One arginine on a strand of the target draws a cluster of acidic side chains from the starting binder, a nanobody whose CDR3 loop runs along that strand. The target is an atypical PilZ domain-containing cyclic di-GMP receptor from Solimonas. All structures and binding changes here come from computation, not from laboratory measurement.

Target sequence: MSGADTSAVLGYRDTLPFDWRPAEGALPRVWAEQNLRMLTALVTLGERTLVEPETPGAAEFERLHHKVDLVIELLGALLRSTRSSAPPVPLRISAEALAWPLDDDAPAIGSVLDVSVQLHPCTPLPLQWRGEVVAHRDGELRLRFAAMPESLACALERHVFMHHRRSVAGARSPVQRGEGAAAP

Starting nanobody: QVQLVESGGGLVQAGDSLRLSCAASGRTFSDYAMGWFRQALGKEREFVAVIMSDGDSTYYTDSVKGRFTISRDNAKNTVYLQMNSLKPEDTAVYYCARLNDEGGFVIMGADDDNYWGQGTQVTVSS

The predicted pose of the binder on its target:
């Protein structure tokens, strides 16, 4: 089959701290466990407990969630300003592959790399993978991840499925659009 | 320009079935992955199902696996969502989307590069 790993995959795009280096030595066993912990932490950071509107104290819970979100955002800003981290790179991310822009020093197809992606400034560690460069196309390099434990593969797939947009939730609410107009 | 028009929503009882349809305008429907997303009151829009342009590869969020089936008819430029065994938790506005392919990555999300319909309401009463 020509172009075996050029099939389309579900993914998302984001600009994140990212670097890569040629792989050396054995694949660290600890990476799978560390990655799973970071993906779990990311779910917790984004988690929102929905409270039934008629529950006593529902408004207080909403205010508390907003304050916590603000604290997390401020902490992220602080960590970005004080951490020495990899430069942000526009990435395409899926459960099976990663892509980023080609440059003059891009590794050749077939190269085995170790890559590092910081998905959220407040998680203690970046995600780290080993993979093989499988394509240079459309100005981007595509890397296929090495085999990983089923638990990590499932967590990464769930992460991709849950990441349907990195946007400010309130800016897209349909309810806000109709505030000053007659109901439909 | 691409326009997406959803239909088939309505009020049903738990255990019922509904079939949503999304008619797409444009010449290149068959080149694109299509998806269904939903947004319940007070929640973020969430992924429900995607069908890739090859027509064979389908993906579903865990809560609908085994109950919902996405399909497409490229001759009619239409994507469908068959929803069986509906639950009150399925109550939401359902949106059809045409998803961008960027370098072999079908991009999930409500950003400016994807095209969205206006949505159809599905309400499941107990």
């Amino acid at each position: 089959m020509s172009g075996a790993d050029t099939s389309a995959v579900l993914g998302y795009r984001d600009t994140l701290p990212f670097d890569w280096r040629p792989a050396e030595g054995a694949l660290p066993r600890v990476w799978a466990e560390q990655n799973l912990r970071m993906l779990t932490a990311l779910v917790t950071l984004g988690e929102r407990t929905l409270v039934e509107p008629e529950t006593p104290g529902a408004a207080e819970f909403e205010r508390l969630h907003h304050k916590v979100d603000l604290v997390i955002e401020l902490l992220g800003a602080l960590l970005r300003s004080t951490r020495s981290s990899a430069p942000p790179v526009p990435l395409r991310i899926s459960a099976e592959a990663l892509a980023w822009p080609l440059d003059d020093d891009a590794p050749a197809i077939g190269s085995v790399l170790d890559v590092s992606v910081q998905l959220h400034p407040c998680t203690p560690l970046p995600l780290q993978w080993r993979g093989e460069v499988v394509a240079h196309r459309d100005g981007e390099l595509r890397l296929r991840f090495a085999a990983m434990p089923e638990s990590l593969a499932c967590a990464l797939e769930r992460h991709v499925f849950m990441h349907h947009r990195r946007s400010v939730a309130g800016a897209r609410s349909p309810v806000q659009r109709g505030e000053g107009a007659a109901a439909p | 320009q691409v326009q997406l028009v959803e239909s088939g929503g309505g009020l049903v009882q738990a255990g019922d079935s509904l079939r949503l349809s999304c008619a797409a305008s444009g010449r290149t429907f068959s080149d694109y992955a299509m998806g269904w997303f939903r947004q319940a009151l007070g929640k973020e829009r969430e992924f429900v199902a995607v069908i890739m342009s090859d027509g064979d590869s389908t993906y579903y969020t865990d809560s609908v696996k085994g109950r919902f089936t996405i399909s497409r008819d490229n001759a009619k430029n239409t994507v469908y969502l068959q929803m069986n065994s509906l639950k009150p938790e399925d109550t939401a506005v359902y949106y059809c989307a045409r998803l961008n392919d960027e370098g072999g990555f079908v991009i999930m999300g409500a950003d400016d590069d994807n095209y969205w319909g206006q949505g159809t309401q599905v309400t499941v009463s107990s």

Numbering is sequential along each chain, not by an antibody scheme. Mutations are always in the nanobody, in CDR3 unless noted. Each mutant is built on and compared with the parent sequence, the best design so far.

Q: Phe105 nestles among target Val9, Arg92, Ile93, Ser94, Ala97, Leu98, Ala99 and Arg142, and Asp113 forms a salt bridge with target Arg13. Is this binder improved by Phe105→Leu/Asp113→Glu?

A: It appears not; predicted binding worsens greatly, and no reliable complex emerges. Leucine may underfill the pocket, or glutamate may misplace the charge, but the pair cannot separate these effects.

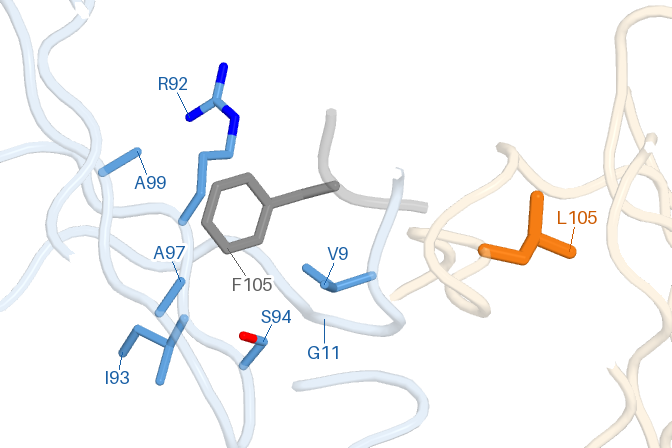
Phe105→Leu, laid onto the parent's pose near target Val9, Arg92 and Ile93, with the old side chain gray, the new one orange and target residues blue. In every panel, a dashed line is a polar contact in that particular model; the discussion ignores those that don't recur across predictions.

Q: Gly104 makes a backbone hydrogen bond with target Val9. Does Gly104→Gln gain or lose affinity?

A: It is predicted to lose a great deal, and its placement becomes uncertain. Pairing with the strand may require glycine's small size or backbone freedom.

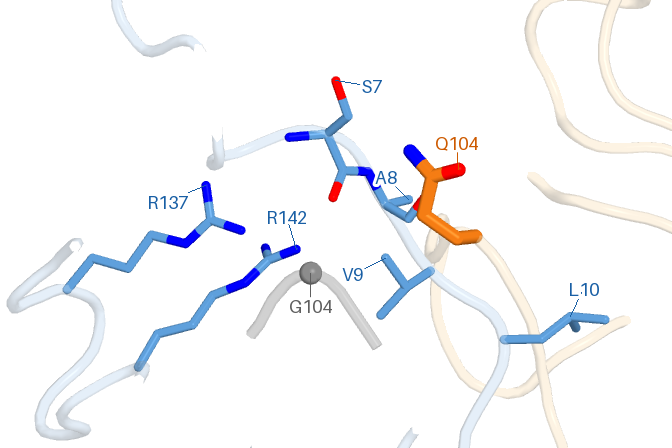
Gly104→Gln, laid onto the parent's pose near target Ala8, Val9 and Leu10.

Q: Phe105 fills the pocket by target Val9 and Arg92. What is the expected outcome of Phe105→Leu alone?

A: Binding is likely much impaired, again without a dependable pose. This mutation suffices for the loss, probably because leucine cannot cover the surface that a flat ring does.

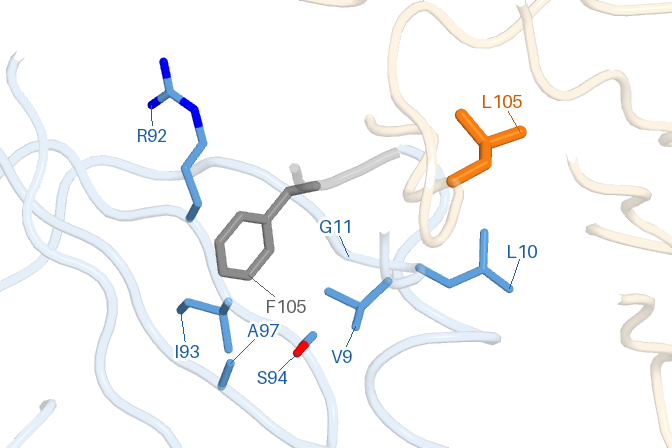
Phe105→Leu, laid onto the parent's pose near target Val9, Arg92 and Ser94.

Q: Ala110 only grazes target Arg165. Is Ala110→Trp expected to increase affinity?

A: Yes, an increase is expected, and this mutant becomes the parent sequence. The tryptophan makes no lasting contact with the target, so the contacts leave the gain unexplained.

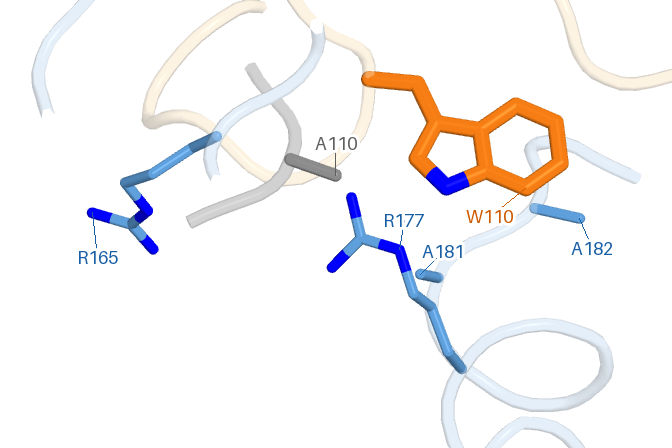
Ala110→Trp with target Arg165, Arg177 and Ala181.

Q: The ring of Phe105 lies against target Val9, Ala97 and Ala99, among others. Is Phe105→Tyr expected to be affinity-enhancing or affinity-reducing?

A: It is expected to be strongly reducing, with no trustworthy pose. The pocket seems to need more than aromaticity: the added hydroxyl may lack room or a hydrogen-bonding partner.

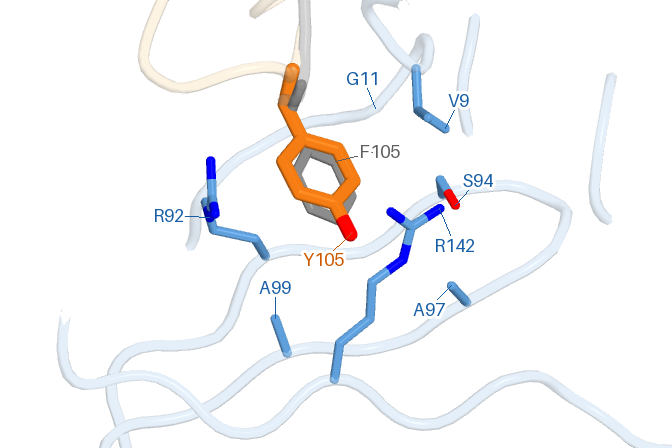
Phe105→Tyr with target Val9, Arg92, Ala97 and Ala99.

Q: Val106 pairs its backbone with target Val9 and Gly11 and rests on Leu10, while Gly109 has no regular partner. Should I expect Val106→Ile/Gly109→Asn to boost binding?

A: Yes, a boost is likely, and both mutations carry forward. In a shifted pose, Ile106 keeps the backbone bonds and extends its packing to target Ala8 and Val9. Asn109 lies against target Tyr12 and Arg13 and hydrogen-bonds to the backbones of Arg13 and Arg165, while binder Trp110 now meets target Arg166. Isoleucine is β-branched like valine, which suits a strand, and asparagine adds polar anchoring; either could account for the gain.

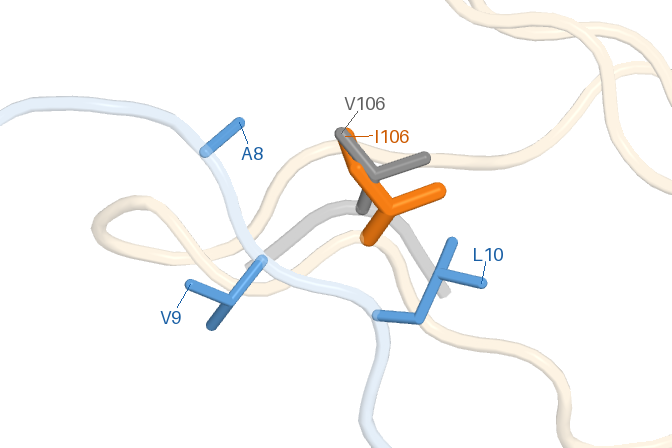
Val106→Ile with target Ala8, Val9 and Leu10.

Q: Val50, in CDR2, touches target Leu10, and Trp110 leans on target Arg166. Is this binder improved by Val50→Phe/Trp110→Gln?

A: It appears not; modelled binding worsens sharply. Phe50 still touches Leu10, but Gln110 only brushes target Arg13. The pose moves, parting binder Tyr59 from Leu10 and binder Asp62 from target Arg158. Crowding by the new ring is plausible, though glutamine may also contribute.

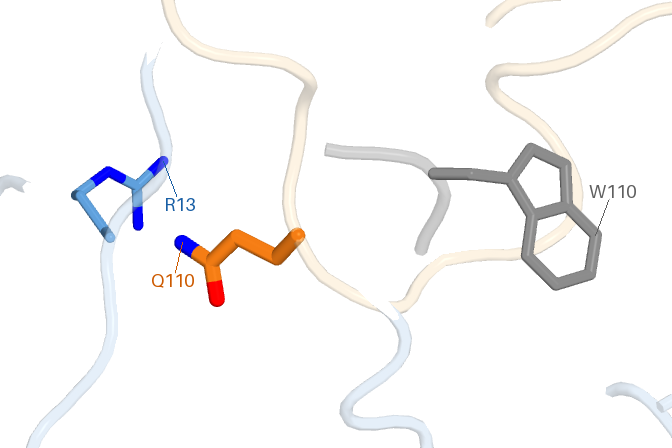
Trp110→Gln near target Arg13, with the old binder laid onto the new pose.

Q: Glu102 forms salt bridges with target Arg13 and Arg92. Does Glu102→Asp gain or lose affinity?

A: It loses predicted affinity. Both bridges survive, while binder Trp110 leaves target Arg166. The shorter side chain may tug the loop out of position in this parent, though the contacts say little.

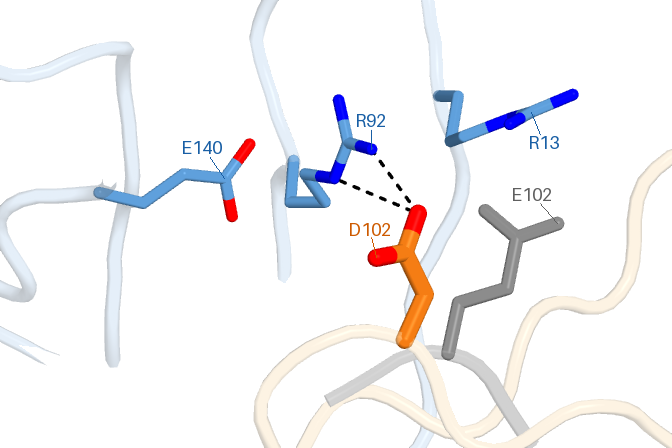
Glu102→Asp with target Arg13, Arg92 and Glu140.

Q: Tyr115 has no persistent contact with the target. What is the expected outcome of Tyr115→Leu?

A: Binding is likely comparable, and the parent sequence stays. Leucine also finds no partner, which probably explains the tolerance, although binder Phe47 loses a hydrogen bond to target His164 and binder Trp110 loses target Arg166.

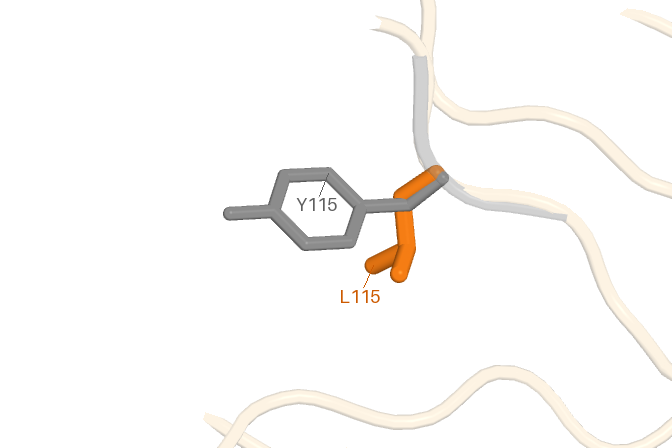
Tyr115→Leu, with the old binder laid onto the new pose and no target residue near enough to draw.

Q: Glu102 bridges target Arg13 and Arg92, and Ile106 lies along target Ala8 to Gly11. Is Glu102→Thr/Ile106→Leu expected to increase affinity?

A: No; a large decrease is expected, and no credible complex forms. Threonine removes the charge facing the arginines, and leucine removes the β-branching that favors a strand. Either loss could be responsible.

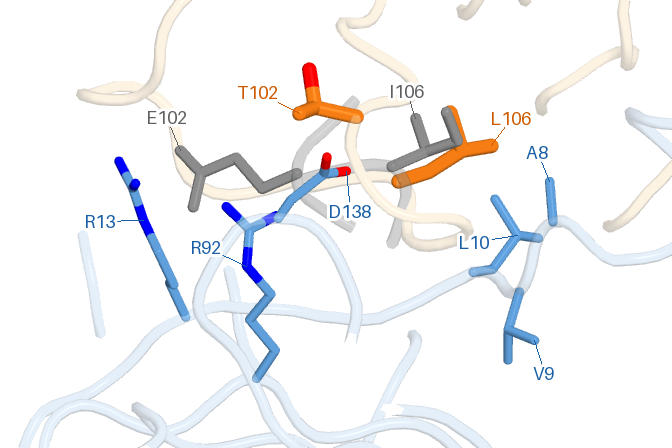
Glu102→Thr/Ile106→Leu with target Val9, Leu10, Arg13 and Arg92.

Q: Phe105 occupies its pocket beside target Arg92, and Trp110 contacts target Arg166. Is Phe105→Leu/Trp110→Asp expected to be affinity-enhancing or affinity-reducing?

A: It is expected to be heavily reducing. In an altered pose, Asp110 gains a salt bridge with target Arg13, but Leu105 reaches only Val9, Gly11 and Arg92. The new bridge apparently cannot make up for a partly vacated pocket, consistent with the earlier leucine mutants.

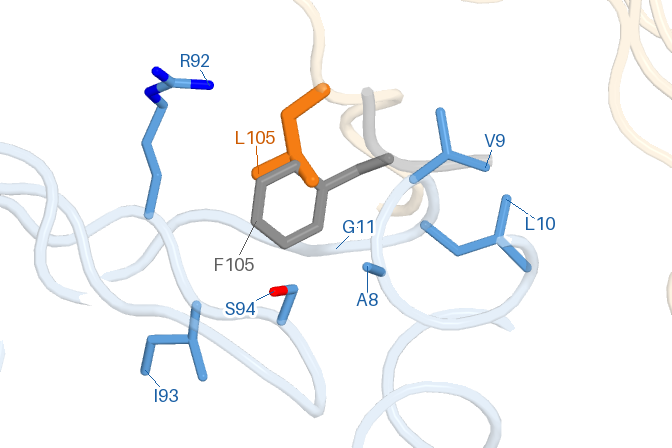
Phe105→Leu with target Val9, Gly11, Arg92 and Ile93.

Q: Glu102 pairs with target Arg13 and Arg92, and Trp110 rests against target Arg166. Should I expect Glu102→Asp/Trp110→Ser to boost binding?

A: Yes, a boost is likely, and this mutant becomes the parent sequence. The pose shifts: Asp102 keeps only the Arg92 bridge, and Ser110 sits against target Arg165. Framework Glu44 and Arg45 gain hydrogen bonds to target His164, while binder Phe37 and Phe47 lose contacts with it. Since Glu102→Asp alone lowered predicted affinity, the gain seems to need the serine, whose small size may let CDR3 settle along the target's His163 to Ser167 loop. Serine alone is untested.

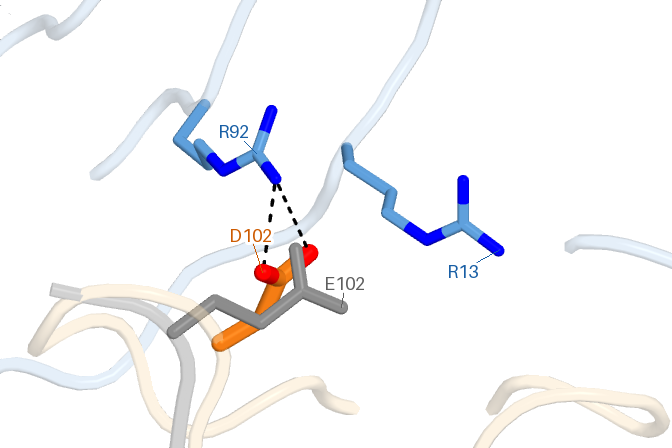
Glu102→Asp with target Arg13 and Arg92.

Q: Gly104 bonds to the backbone of target Val9, and Asn109 now touches target His164 and hydrogen-bonds to the backbones of His163 and Arg165. Is this binder improved by Gly104→Glu/Asn109→Tyr?

A: It appears not; computed binding falls steeply, with no settled pose. Replacing Gly104 is again suspect, but tyrosine may also be too bulky for asparagine's place.

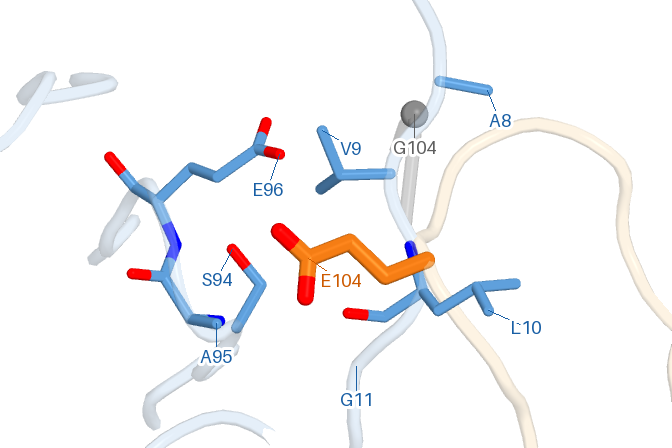
Gly104→Glu, laid onto the parent's pose near target Val9, Ser94 and Glu96.

Q: Met108 contacts target Leu10 and Phe161 and pairs with the backbone of Gly11, while Tyr115 just skims target Gln176. Does Met108→Gln/Tyr115→Arg gain or lose affinity?

A: A large loss is predicted, and the binding mode is unresolved. A polar amide probably suits that hydrophobic patch poorly. Position 115 tolerated leucine earlier, but arginine could be unwelcome near this arginine-rich site.

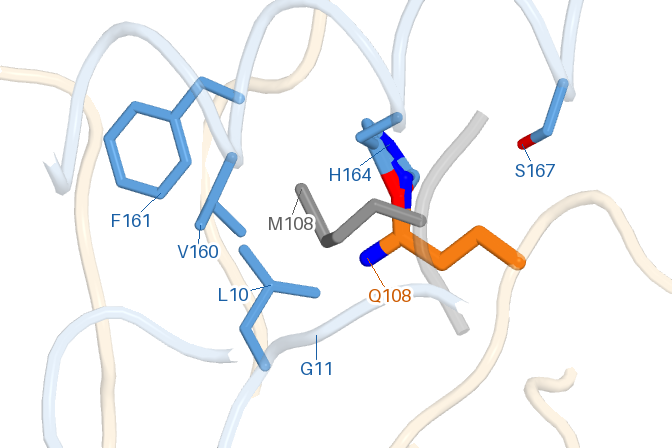
Met108→Gln with target Leu10, Gly11 and Phe161.

Q: Ser110 touches target Arg165, and Asp111 hydrogen-bonds to target His164, Arg165 and Ser167 while lying against Arg166. What is the expected outcome of Ser110→Gln/Asp111→Glu?

A: Binding is likely severely impaired. The pose changes, leaving Gln110 grazing target Arg13 and Glu111 grazing Ala171, and binder Glu44 and Arg45 release target His164. The longer side chains may not fit this close network, though neither can be singled out.

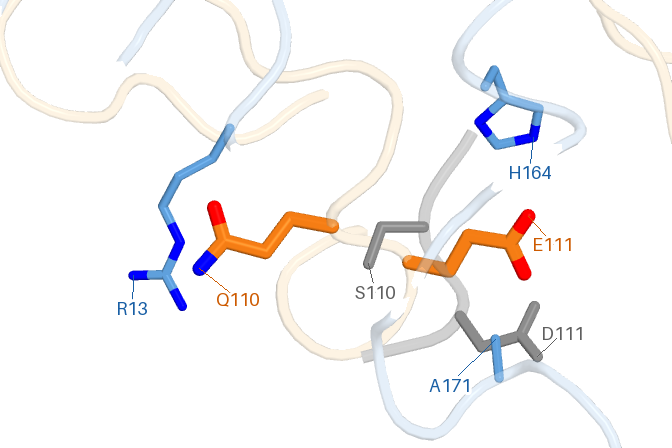
Ser110→Gln/Asp111→Glu near target Arg13, His164 and Ala171, with the old binder laid onto the new pose.

Q: Gly104 pairs with target Val9, and Asp112 hydrogen-bonds to target Ser167. Is Gly104→Ala/Asp112→Asn expected to increase affinity?

A: No; a major decrease is expected, without a convincing pose. Even a methyl group may be too much at position 104, although losing the charge at 112 could also matter.

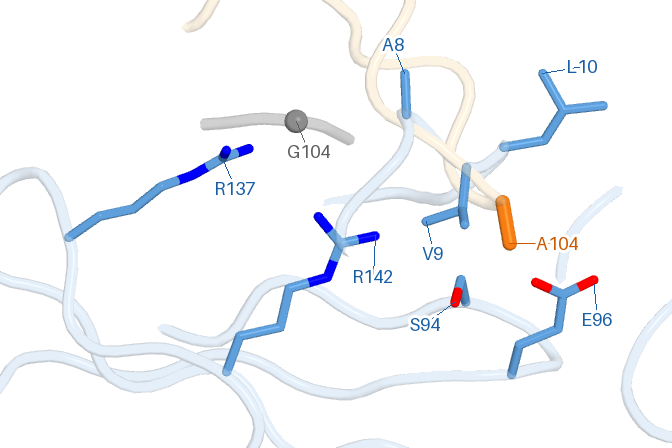
Gly104→Ala, laid onto the parent's pose near target Ala8, Val9 and Ser94.

The best design carries Glu102→Asp/Val106→Ile/Gly109→Asn/Ala110→Ser. It is predicted to bind far better than the start, with a confidently modelled interface.

Final nanobody: QVQLVESGGGLVQAGDSLRLSCAASGRTFSDYAMGWFRQALGKEREFVAVIMSDGDSTYYTDSVKGRFTISRDNAKNTVYLQMNSLKPEDTAVYYCARLNDDGGFIIMNSDDDNYWGQGTQVTVSS

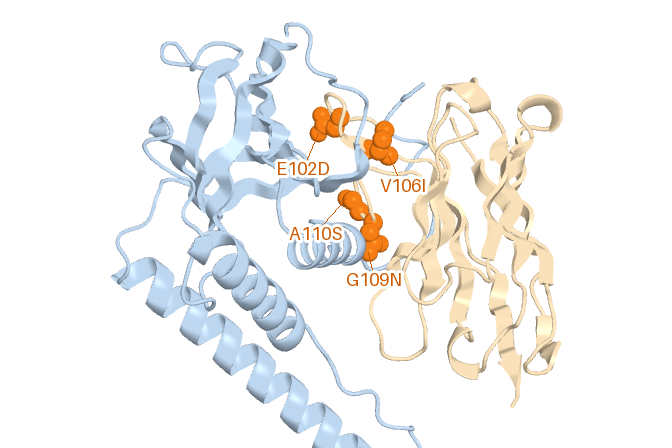
The final complex, with the target pale blue, the binder pale orange and side chains that differ from the start as orange spheres.

The predictions favor a CDR3 that pairs its backbone with target Val9 and Gly11. That stretch of the binder does best with glycine at 104, phenylalanine at 105 in the pocket by target Arg92, a β-branched hydrophobe at 106, and methionine at 108 against target Leu10 and Phe161.

Around this core, the models favor acidic residues at binder positions 102 and 113, facing target Arg92 and Arg13. Short polar side chains at 109 to 112 follow the target's His163 to Ser167 loop, supported by framework Glu44 and Arg45. The choices at 102 and 110 are best judged together, since aspartate at 102 fares differently beside tryptophan and serine.

The clearest things to avoid are leucine or tyrosine at 105 and replacing Gly104. On the weaker evidence of paired mutations, the predictions also disfavor bulk at 50, a polar residue at 108, losing the acid at 102, and lengthening Ser110 and Asp111 together.